# Redesigning a nanobody against ribonuclease P protein component 4

The target is ribonuclease P protein component 4: MIHRNQDPKLQQIARERIDILFREAKLNPEYANRYVFLARKIAMKLNVKIPKEYKMRYCHNCYKYFTSKNVSIRTNAKTKAVEYRCKACGHANRYGYAREKV

The starting nanobody, numbered sequentially rather than by an antibody scheme: QVQLVESGGGLVQAGGSLRLSCAASGSINLIFLWGWYRQAPGKQRELVAVIGETGITDYADSVEGRSTISSDNAKNTVYLQLSSLKPEDTAVYYCNALDLGDDDDLTLMEYWGQGTQVTVSS

The predicted pose of the binder on its target:
């Protein structure tokens, strides 16, 4: 017997629904926080990863969807990271970067 | 490999406007964050503006209210419009891109352009 969180067909449906939710979050800002919540629940339930590009669109502490009004974006040359600082809760998503070597 | 090429620099009169462009070419997955930076002689490179792939923007205080960053993701191009130019805007302007890359980790790939000189005369 295959558990729901190991069923490849259900996992593929979950990935498609997550894609739809993030598309709708971009188009519908007033519902975006709700769509992030739903996408996270689907990912946990079906044991699938939310793609990296979508995870970077919301705060990893309070899960609010980022807008120009609720985030500050700065790079830190000492740590070689970009920081997306959520103005609602103060948490910063941090992403390391590497320079292309020629 | 990714190349960033800036254009639109040159000599501009104070009070005027400039429009810079930067186009990316090469093996790009998804440019997650575009940035414009500038460096005046003897000063550290400073942020001017950034724009994310969803269209969110942030501006340095020194240019807020007189600058606009925009992008055309289909052309892998970012633009900076800066108006009410002042002599202190004289600098080399650099395009920056953070590409998402191909792997599963959250490490981004950073690319810089070679820079374009902007000189604001009084």
């Amino acid at each position: 017997m295959i558990h729901r969180n190991q069923d490849p067909k259900l996992q593929q449906i979950a990935r498609e629904r997550i894609d739809i939710l993030f598309r709708e979050a971009k188009l519908n800002p007033e519902y975006a926080n709700r769509y992030v919540f739903l996408a996270r629940k689907i990912a946990m339930k079906l044991n699938v990863k939310i793609p990296k590009e979508y995870k970077m669109r919301y705060c990893h502490n309070c899960y609010k969807y980022f807008t120009s009004k609720n985030v500050s974006i700065r790079t830190n040359a000492k740590t070689k990271a970009v920081e997306y600082r959520c103005k609602a809760c103060g948490h910063a998503n941090r992403y390391g970067y590497a320079r292309e070597k020629v | 490999q990714v190349q960033l090429v800036e254009s639109g620099g040159g000599l501009v009169q104070a009070g005027g406007s400039l429009r810079l462009s930067c186009a990316a070419s090469g093996s790009i997955n998804l440019i997650f964050l575009w940035g414009w930076y500038r460096q005046a002689p003897g000063k550290q490179r400073e942020l001017v503006a950034v724009i994310g792939e969803t269209g969110i923007t942030d501006y340095a205080d020194s240019v807020e209210g007189r600058s606009t960053i925009s992008s055309d993701n289909a052309k892998n191009t970012v633009y900076l419009q800066l108006s009410s130019l002042k002599p202190e805007d004289t600098a080399v302007y650099y395009c920056n891109a953070l590409d998402l890359g191909d792997d599963d980790d959250l490490t981004l790939m950073e690319y810089w352009g070679q820079g374009t000189q902007v000189t604001v005369s009084s």

All structures and binding outcomes here are computed predictions; none comes from an experiment.

## Step 1: p.Leu106Trp

Binder Leu106, in CDR3, lies against target Lys52 and Tyr95. Tryptophan here is predicted to boost binding, and this design becomes the parent, the one on which further replacements are made. The indole keeps both partners and also reaches target Lys55 and Met56, so it probably buries more nonpolar surface.

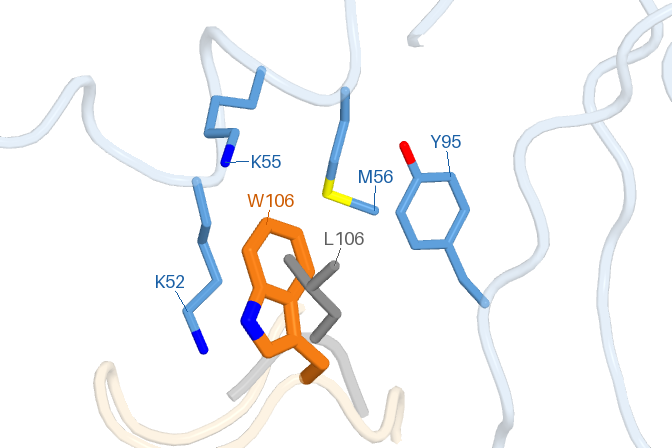
p.Leu106Trp, with the old side chain gray, the new one orange, and target Lys52, Lys55, Met56 and Tyr95 blue. These views use one predicted model apiece and draw its polar contacts as dashes; the discussion ignores those that don't recur across predictions.

## Step 2: p.Glu53Ile

In CDR2, binder Glu53 forms a salt bridge with target Arg57. The isoleucine variant is predicted to bind more weakly, so the parent stays. Ile53 only grazes target Arg57 and Tyr84, and although CDR1 gains packing, contacts with target Ser68, Arg74 and Thr75 disappear. Losing the charge pair is the likeliest cost.

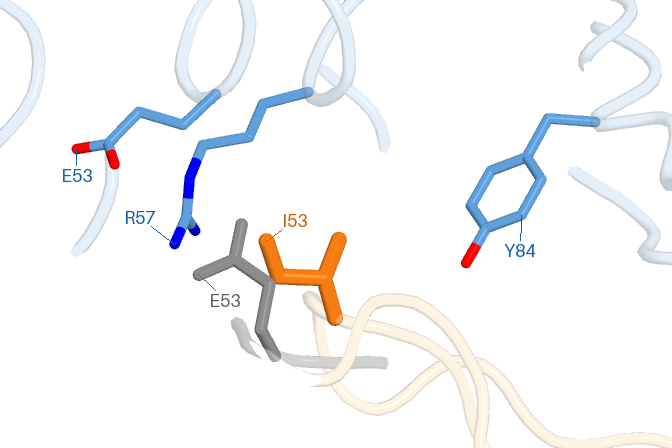
p.Glu53Ile beside the target's Glu53, Arg57 and Tyr84.

## Step 3: p.Ile56Arg

Ile56 of CDR2 rests on target Phe66, Thr67, Ile73 and Tyr84. Arginine is predicted to be very harmful and is dropped. The variant cannot be placed reliably on the target, but a long, charged side chain plausibly fits poorly on this largely hydrophobic patch.

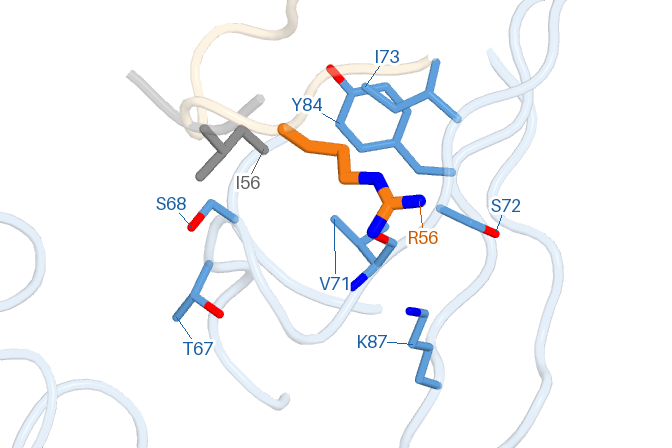
p.Ile56Arg with target Thr67, Ser68, Val71, Ile73 and Tyr84.

## Step 4: p.Glu53Leu

Leucine now replaces binder Glu53, the partner of target Arg57. This is predicted to diminish binding, and glutamate is retained. Leu53 makes only glancing contact with the target's Lys26 and Glu53. As with isoleucine, a hydrocarbon side chain seems unable to make up for the salt bridge.

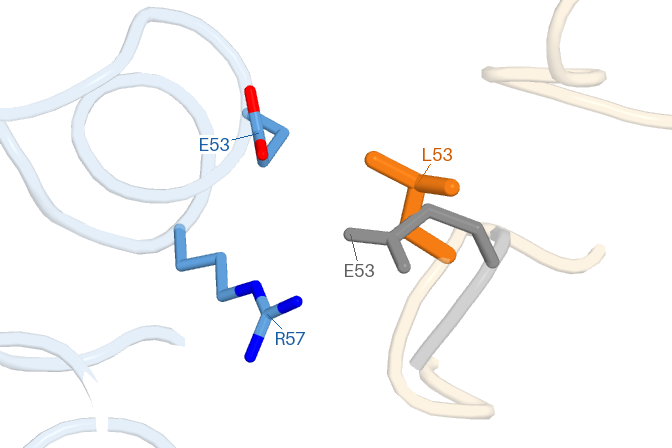
p.Glu53Leu near the target's Glu53 and Arg57.

## Step 5: p.Asp103Glu

Asp103 in CDR3 has a backbone hydrogen bond with target Lys52. Lengthening it by one methylene is predicted to be harmless but brings no clear gain, so the parent stands. Glu103 just brushes that lysine; perhaps the conserved charge makes the exact contact unimportant.

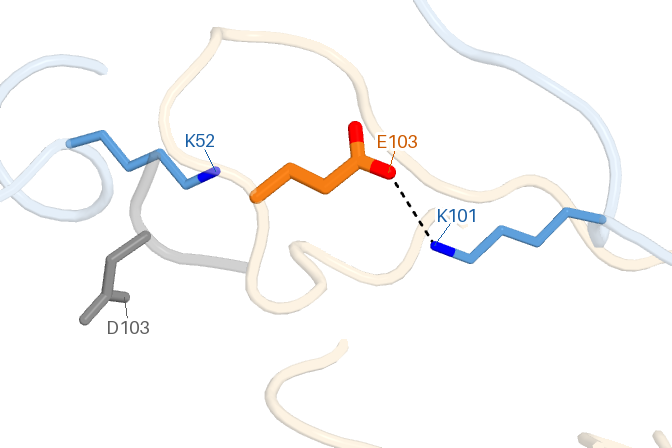
p.Asp103Glu with target Lys52 and Lys101, the old binder superimposed on the new pose.

## Step 6: p.Leu33Ile/p.Leu98Thr/p.Asp103Glu

Leu33 in CDR1 touches target Ile73. In CDR3, Leu98 covers target Val82 and Tyr97, and Asp103 has its backbone bond with target Lys52. Together the replacements are predicted to diminish binding greatly, and are discarded. No dependable model of the complex emerges. Since p.Asp103Glu was tolerated alone, suspicion falls on disturbed packing at the two leucines, whose effects cannot be separated.

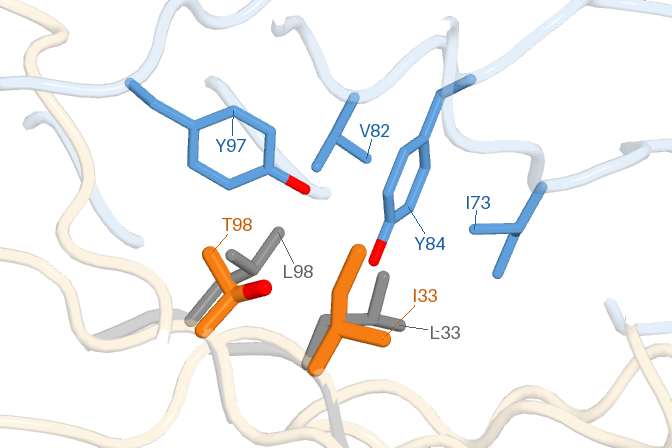
p.Leu33Ile/p.Leu98Thr with target Ile73, Val82, Tyr84 and Tyr97.

## Step 7: p.Leu33Met

This time binder Leu33, on target Ile73, changes alone. With methionine the nanobody is predicted to bind much more weakly, and leucine stays. Met33 meets target Val82 instead, while framework Leu47 loses target Arg74. Hydrophobicity alone is apparently not enough; leucine's branched shape may matter too.

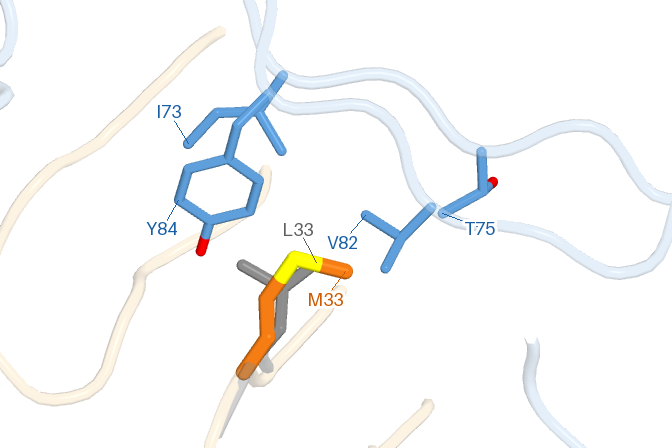
p.Leu33Met among target Ile73, Thr75, Val82 and Tyr84.

## Step 8: p.Leu33Gln

Glutamine puts a polar amide where binder Leu33 meets target Ile73. The replacement is predicted to be harmful and is not kept. Gln33 hydrogen-bonds to target Tyr84 and binder Ile56 picks up target Val71, but the framework loses its contacts with target Arg74 and Thr75. The new bond probably does not repay those losses and the missing leucine packing.

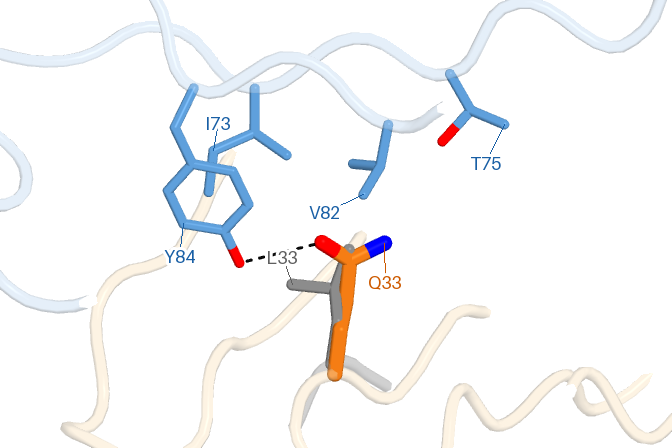
p.Leu33Gln among target Ile73, Thr75, Val82 and Tyr84.

## Step 9: p.Leu100Arg

Leu100 of CDR3 leans on the target's Lys52 and Glu53. The arginine variant is predicted to bind more tightly and becomes the parent. Yet Arg100 only skims target Glu53. Binder Trp106 gains that glutamate while losing target Lys55 and Tyr95, and binder Thr107 leaves target Tyr97. These contacts do not explain the gain, though a positive charge near the glutamate may contribute.

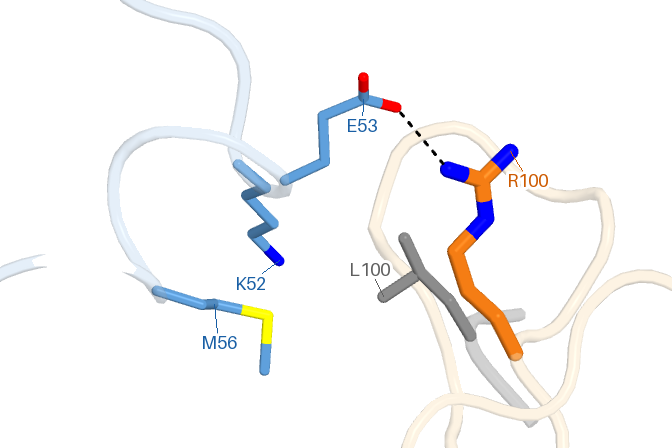
p.Leu100Arg beside target Lys52, Glu53 and Met56.

## Step 10: p.Leu33Ile/p.Asp104Arg/p.Leu108Phe

Binder Leu33 contacts target Ile73. In CDR3, Asp104 has no steady partner, while Leu108 lies on target Tyr97 and pairs its backbone with that of Ala98. The combination is predicted to diminish binding, leaving the parent in place.

Ile33 shifts to target Val82 and Tyr84, Arg104 hardly reaches target Lys52, and Phe108 adds target Met56, Val82, Tyr95 and Gly96. Binder Asp105 loses its bond with Lys52. More contacts evidently need not mean a better fit, but no single replacement can be blamed.

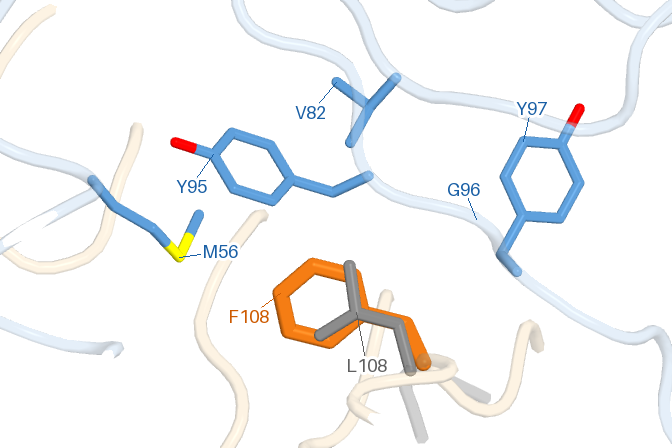
p.Leu108Phe with target Met56, Val82, Tyr95, Gly96 and Tyr97.

## Step 11: p.Tyr59Phe

Tyr59 in CDR2 makes only marginal contact with target Arg74. Removing its hydroxyl is predicted to leave binding about the same, and the parent is retained. Phe59 is equally peripheral, suggesting that the hydroxyl does little for the interface.

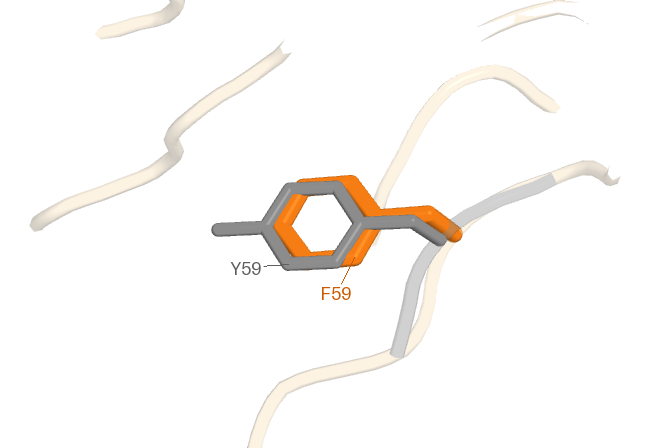
p.Tyr59Phe, with no target residue near enough to draw.

## Step 12: p.Leu33Ile/p.Thr54Ile/p.Asp105Leu

This step involves all three CDRs: binder Leu33 sits on target Ile73, Thr54 sits on target Arg57, and Asp105 has a backbone bond with target Lys52. The set is predicted to be very harmful and is dropped.

Ile33 keeps target Ile73 and adds Val82 and Tyr84, and Leu105 preserves the backbone bond. Ile54 takes up target Phe66, while binder Ile56 moves from target Phe66 and Thr67 to Val71 and Tyr84. This CDR2 rearrangement may be costly, but the contacts single out no cause.

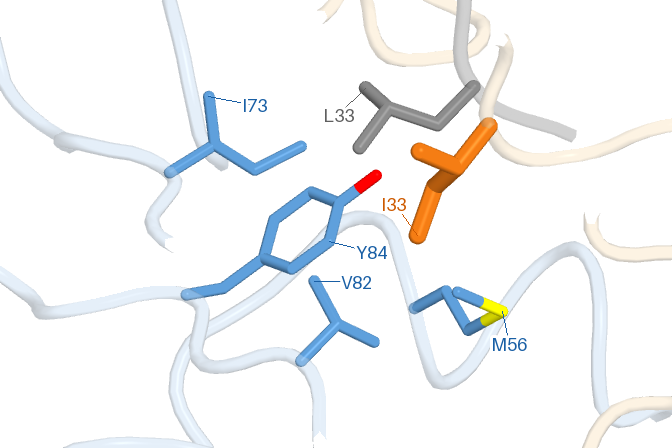
p.Leu33Ile with target Met56, Ile73, Val82 and Tyr84.

## Step 13: p.Asp58Gly/p.Trp106Phe/p.Leu108Tyr

Asp58 in CDR2 bonds to the backbone of target Ile73 and forms a salt bridge with Arg74. Binder Trp106 covers target Lys52, Glu53 and Met56, and binder Leu108 engages target Tyr97 and Ala98. The triple variant is predicted to bind far more weakly and is set aside.

Gly58 has no stable contact, Phe106 merely grazes target Tyr95 and Gly96, and Tyr108 trades target Tyr97 for Met56 and Tyr95. The lost polar anchor, smaller ring and added hydroxyl could each contribute.

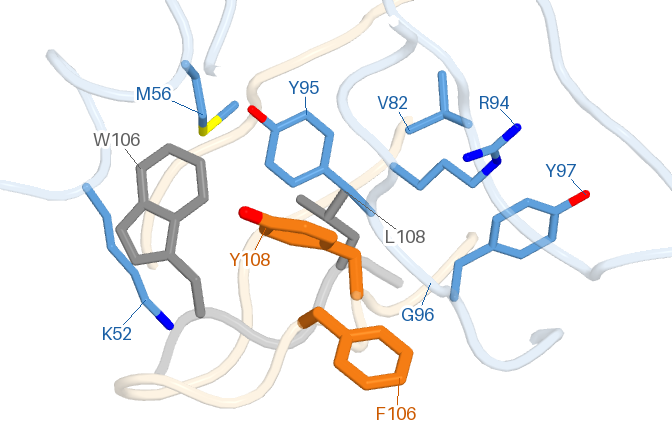
p.Trp106Phe/p.Leu108Tyr with target Lys52, Met56, Tyr95, Gly96 and Tyr97.

## Step 14: p.Ile56Pro/p.Asp103Glu/p.Met109Ile

In this parent, binder Ile56 touches target Phe66 and Thr67. In CDR3, Asp103 has no steady contact, and Met109 lies along target Ala98, Arg99 and Glu100. The combination is predicted to be helpful, and all three replacements enter the parent.

Pro56 settles on target Ser68, Val71 and Ile73. Glu103 contacts target Pro51 and Lys52, bonding to the lysine's backbone, and Ile109 keeps only target Glu100. Binder Thr54 gains target Tyr65 and a bond to the Phe66 backbone, although the framework releases target Arg74 and Thr75. Proline may favorably reshape CDR2, but its share is unknown; only p.Asp103Glu was tried alone, with little effect on an earlier parent.

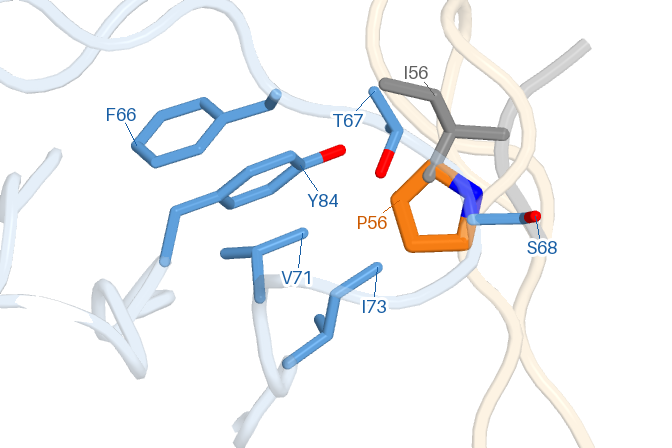
p.Ile56Pro with target Phe66, Thr67, Ser68, Val71 and Ile73.

## Step 15: p.Tyr111Ser

Tyr111, at the end of CDR3, both lies against target Glu100 and hydrogen-bonds to it. Serine is predicted to diminish binding, so tyrosine remains. Ser111 finds no lasting partner, and binder Arg100 loses a backbone bond with target Lys52. Serine retains a hydroxyl but is presumably too short to reach the glutamate.

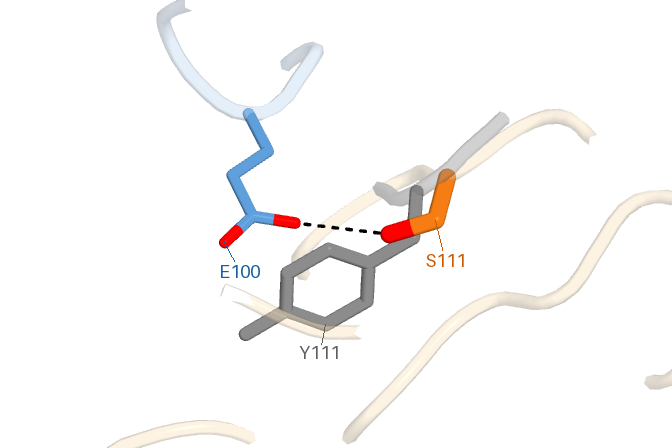
p.Tyr111Ser with target Glu100.

## Step 16: p.Glu53Arg/p.Leu108Val/p.Glu110Asp

Binder Glu53 pairs with target Arg57. Binder Leu108 nestles among target Met56, Tyr95 and Tyr97, with backbone bonds to Gly96 and Ala98. Glu110 in CDR3 contacts target Tyr97, Ala98 and Arg99. Replacing all three is predicted to be severely harmful, and the parent stands. The resulting pose is too uncertain to interpret. Repulsion between arginines is plausible, as is poorer packing by the two shortened side chains.

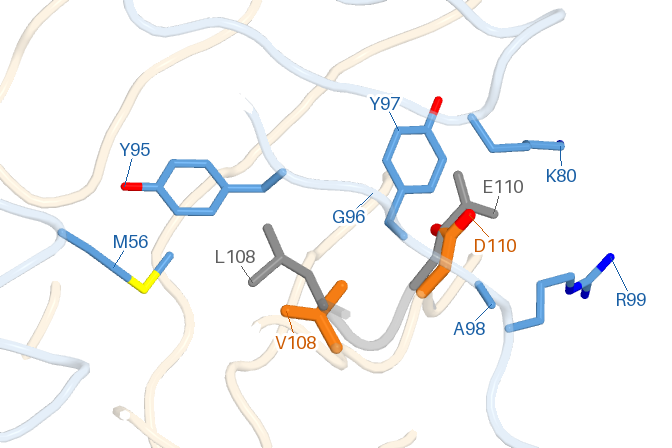
p.Leu108Val/p.Glu110Asp overlaid on the parent's pose, with target Met56, Tyr95, Tyr97, Ala98 and Arg99.

## Step 17: p.Leu108Tyr

Binder Leu108, between target Met56, Tyr95 and Tyr97, now changes alone. Tyrosine is predicted to diminish binding sharply and is rejected. Tyr108 keeps those partners and both backbone bonds, and adds target Lys52. Elsewhere, however, binder Thr54 loses target Tyr65 and Phe66, and binder Asp102 loses target Lys52. Despite new contacts at binder Leu33 and Glu110, the larger ring may push the nanobody into a poorer overall fit.

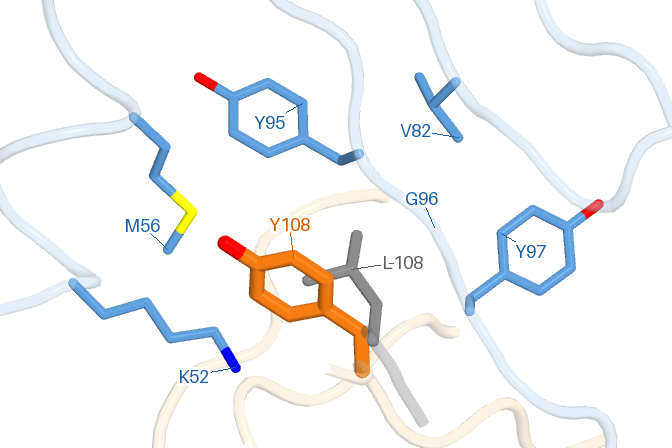
p.Leu108Tyr with target Lys52, Met56, Val82, Tyr95 and Tyr97.

## The final design: p.Ile56Pro/p.Leu100Arg/p.Asp103Glu/p.Leu106Trp/p.Met109Ile

The best design comes from step 14. It is predicted to bind far more tightly than the starting nanobody, and its interface is modelled with confidence.

Its sequence: QVQLVESGGGLVQAGGSLRLSCAASGSINLIFLWGWYRQAPGKQRELVAVIGETGPTDYADSVEGRSTISSDNAKNTVYLQLSSLKPEDTAVYYCNALDRGDEDDWTLIEYWGQGTQVTVSS

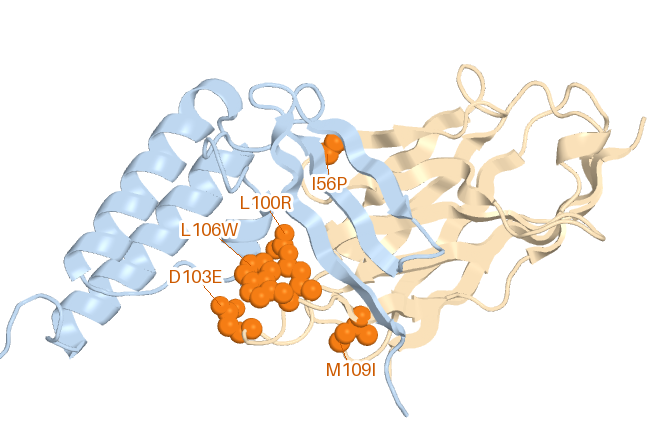
The final complex, with the target pale blue, the binder pale orange and the replaced side chains as orange spheres.

## What this target wants from a binder

The predictions favor a CDR3 whose backbone, at positions 108 and 110, pairs with target Gly96 and Ala98. Around that pairing they favor leucine at binder 108, a large aromatic at 106 against target Lys52 and Met56, and tyrosine at 111 reaching target Glu100. Arginine is preferred to leucine at binder 100, near target Glu53.

In the other loops, the models favor leucine at binder 33 against target Ile73, and an acid at 53 facing target Arg57. Binder Asp58, paired with target Arg74, and binder Leu98, on target Val82 and Tyr97, also look worth keeping, though both were changed only in combinations. Likewise, binder Pro56, Glu103 and Ile109 are supported only as a set.

The predictions argue against removing the acid at binder 53, placing arginine at 56 or shortening 111 to serine. Every variant that alters binder Leu33 or Leu108 fares worse, even when it adds contacts, so at these positions a matching shape appears to count for more than extra reach.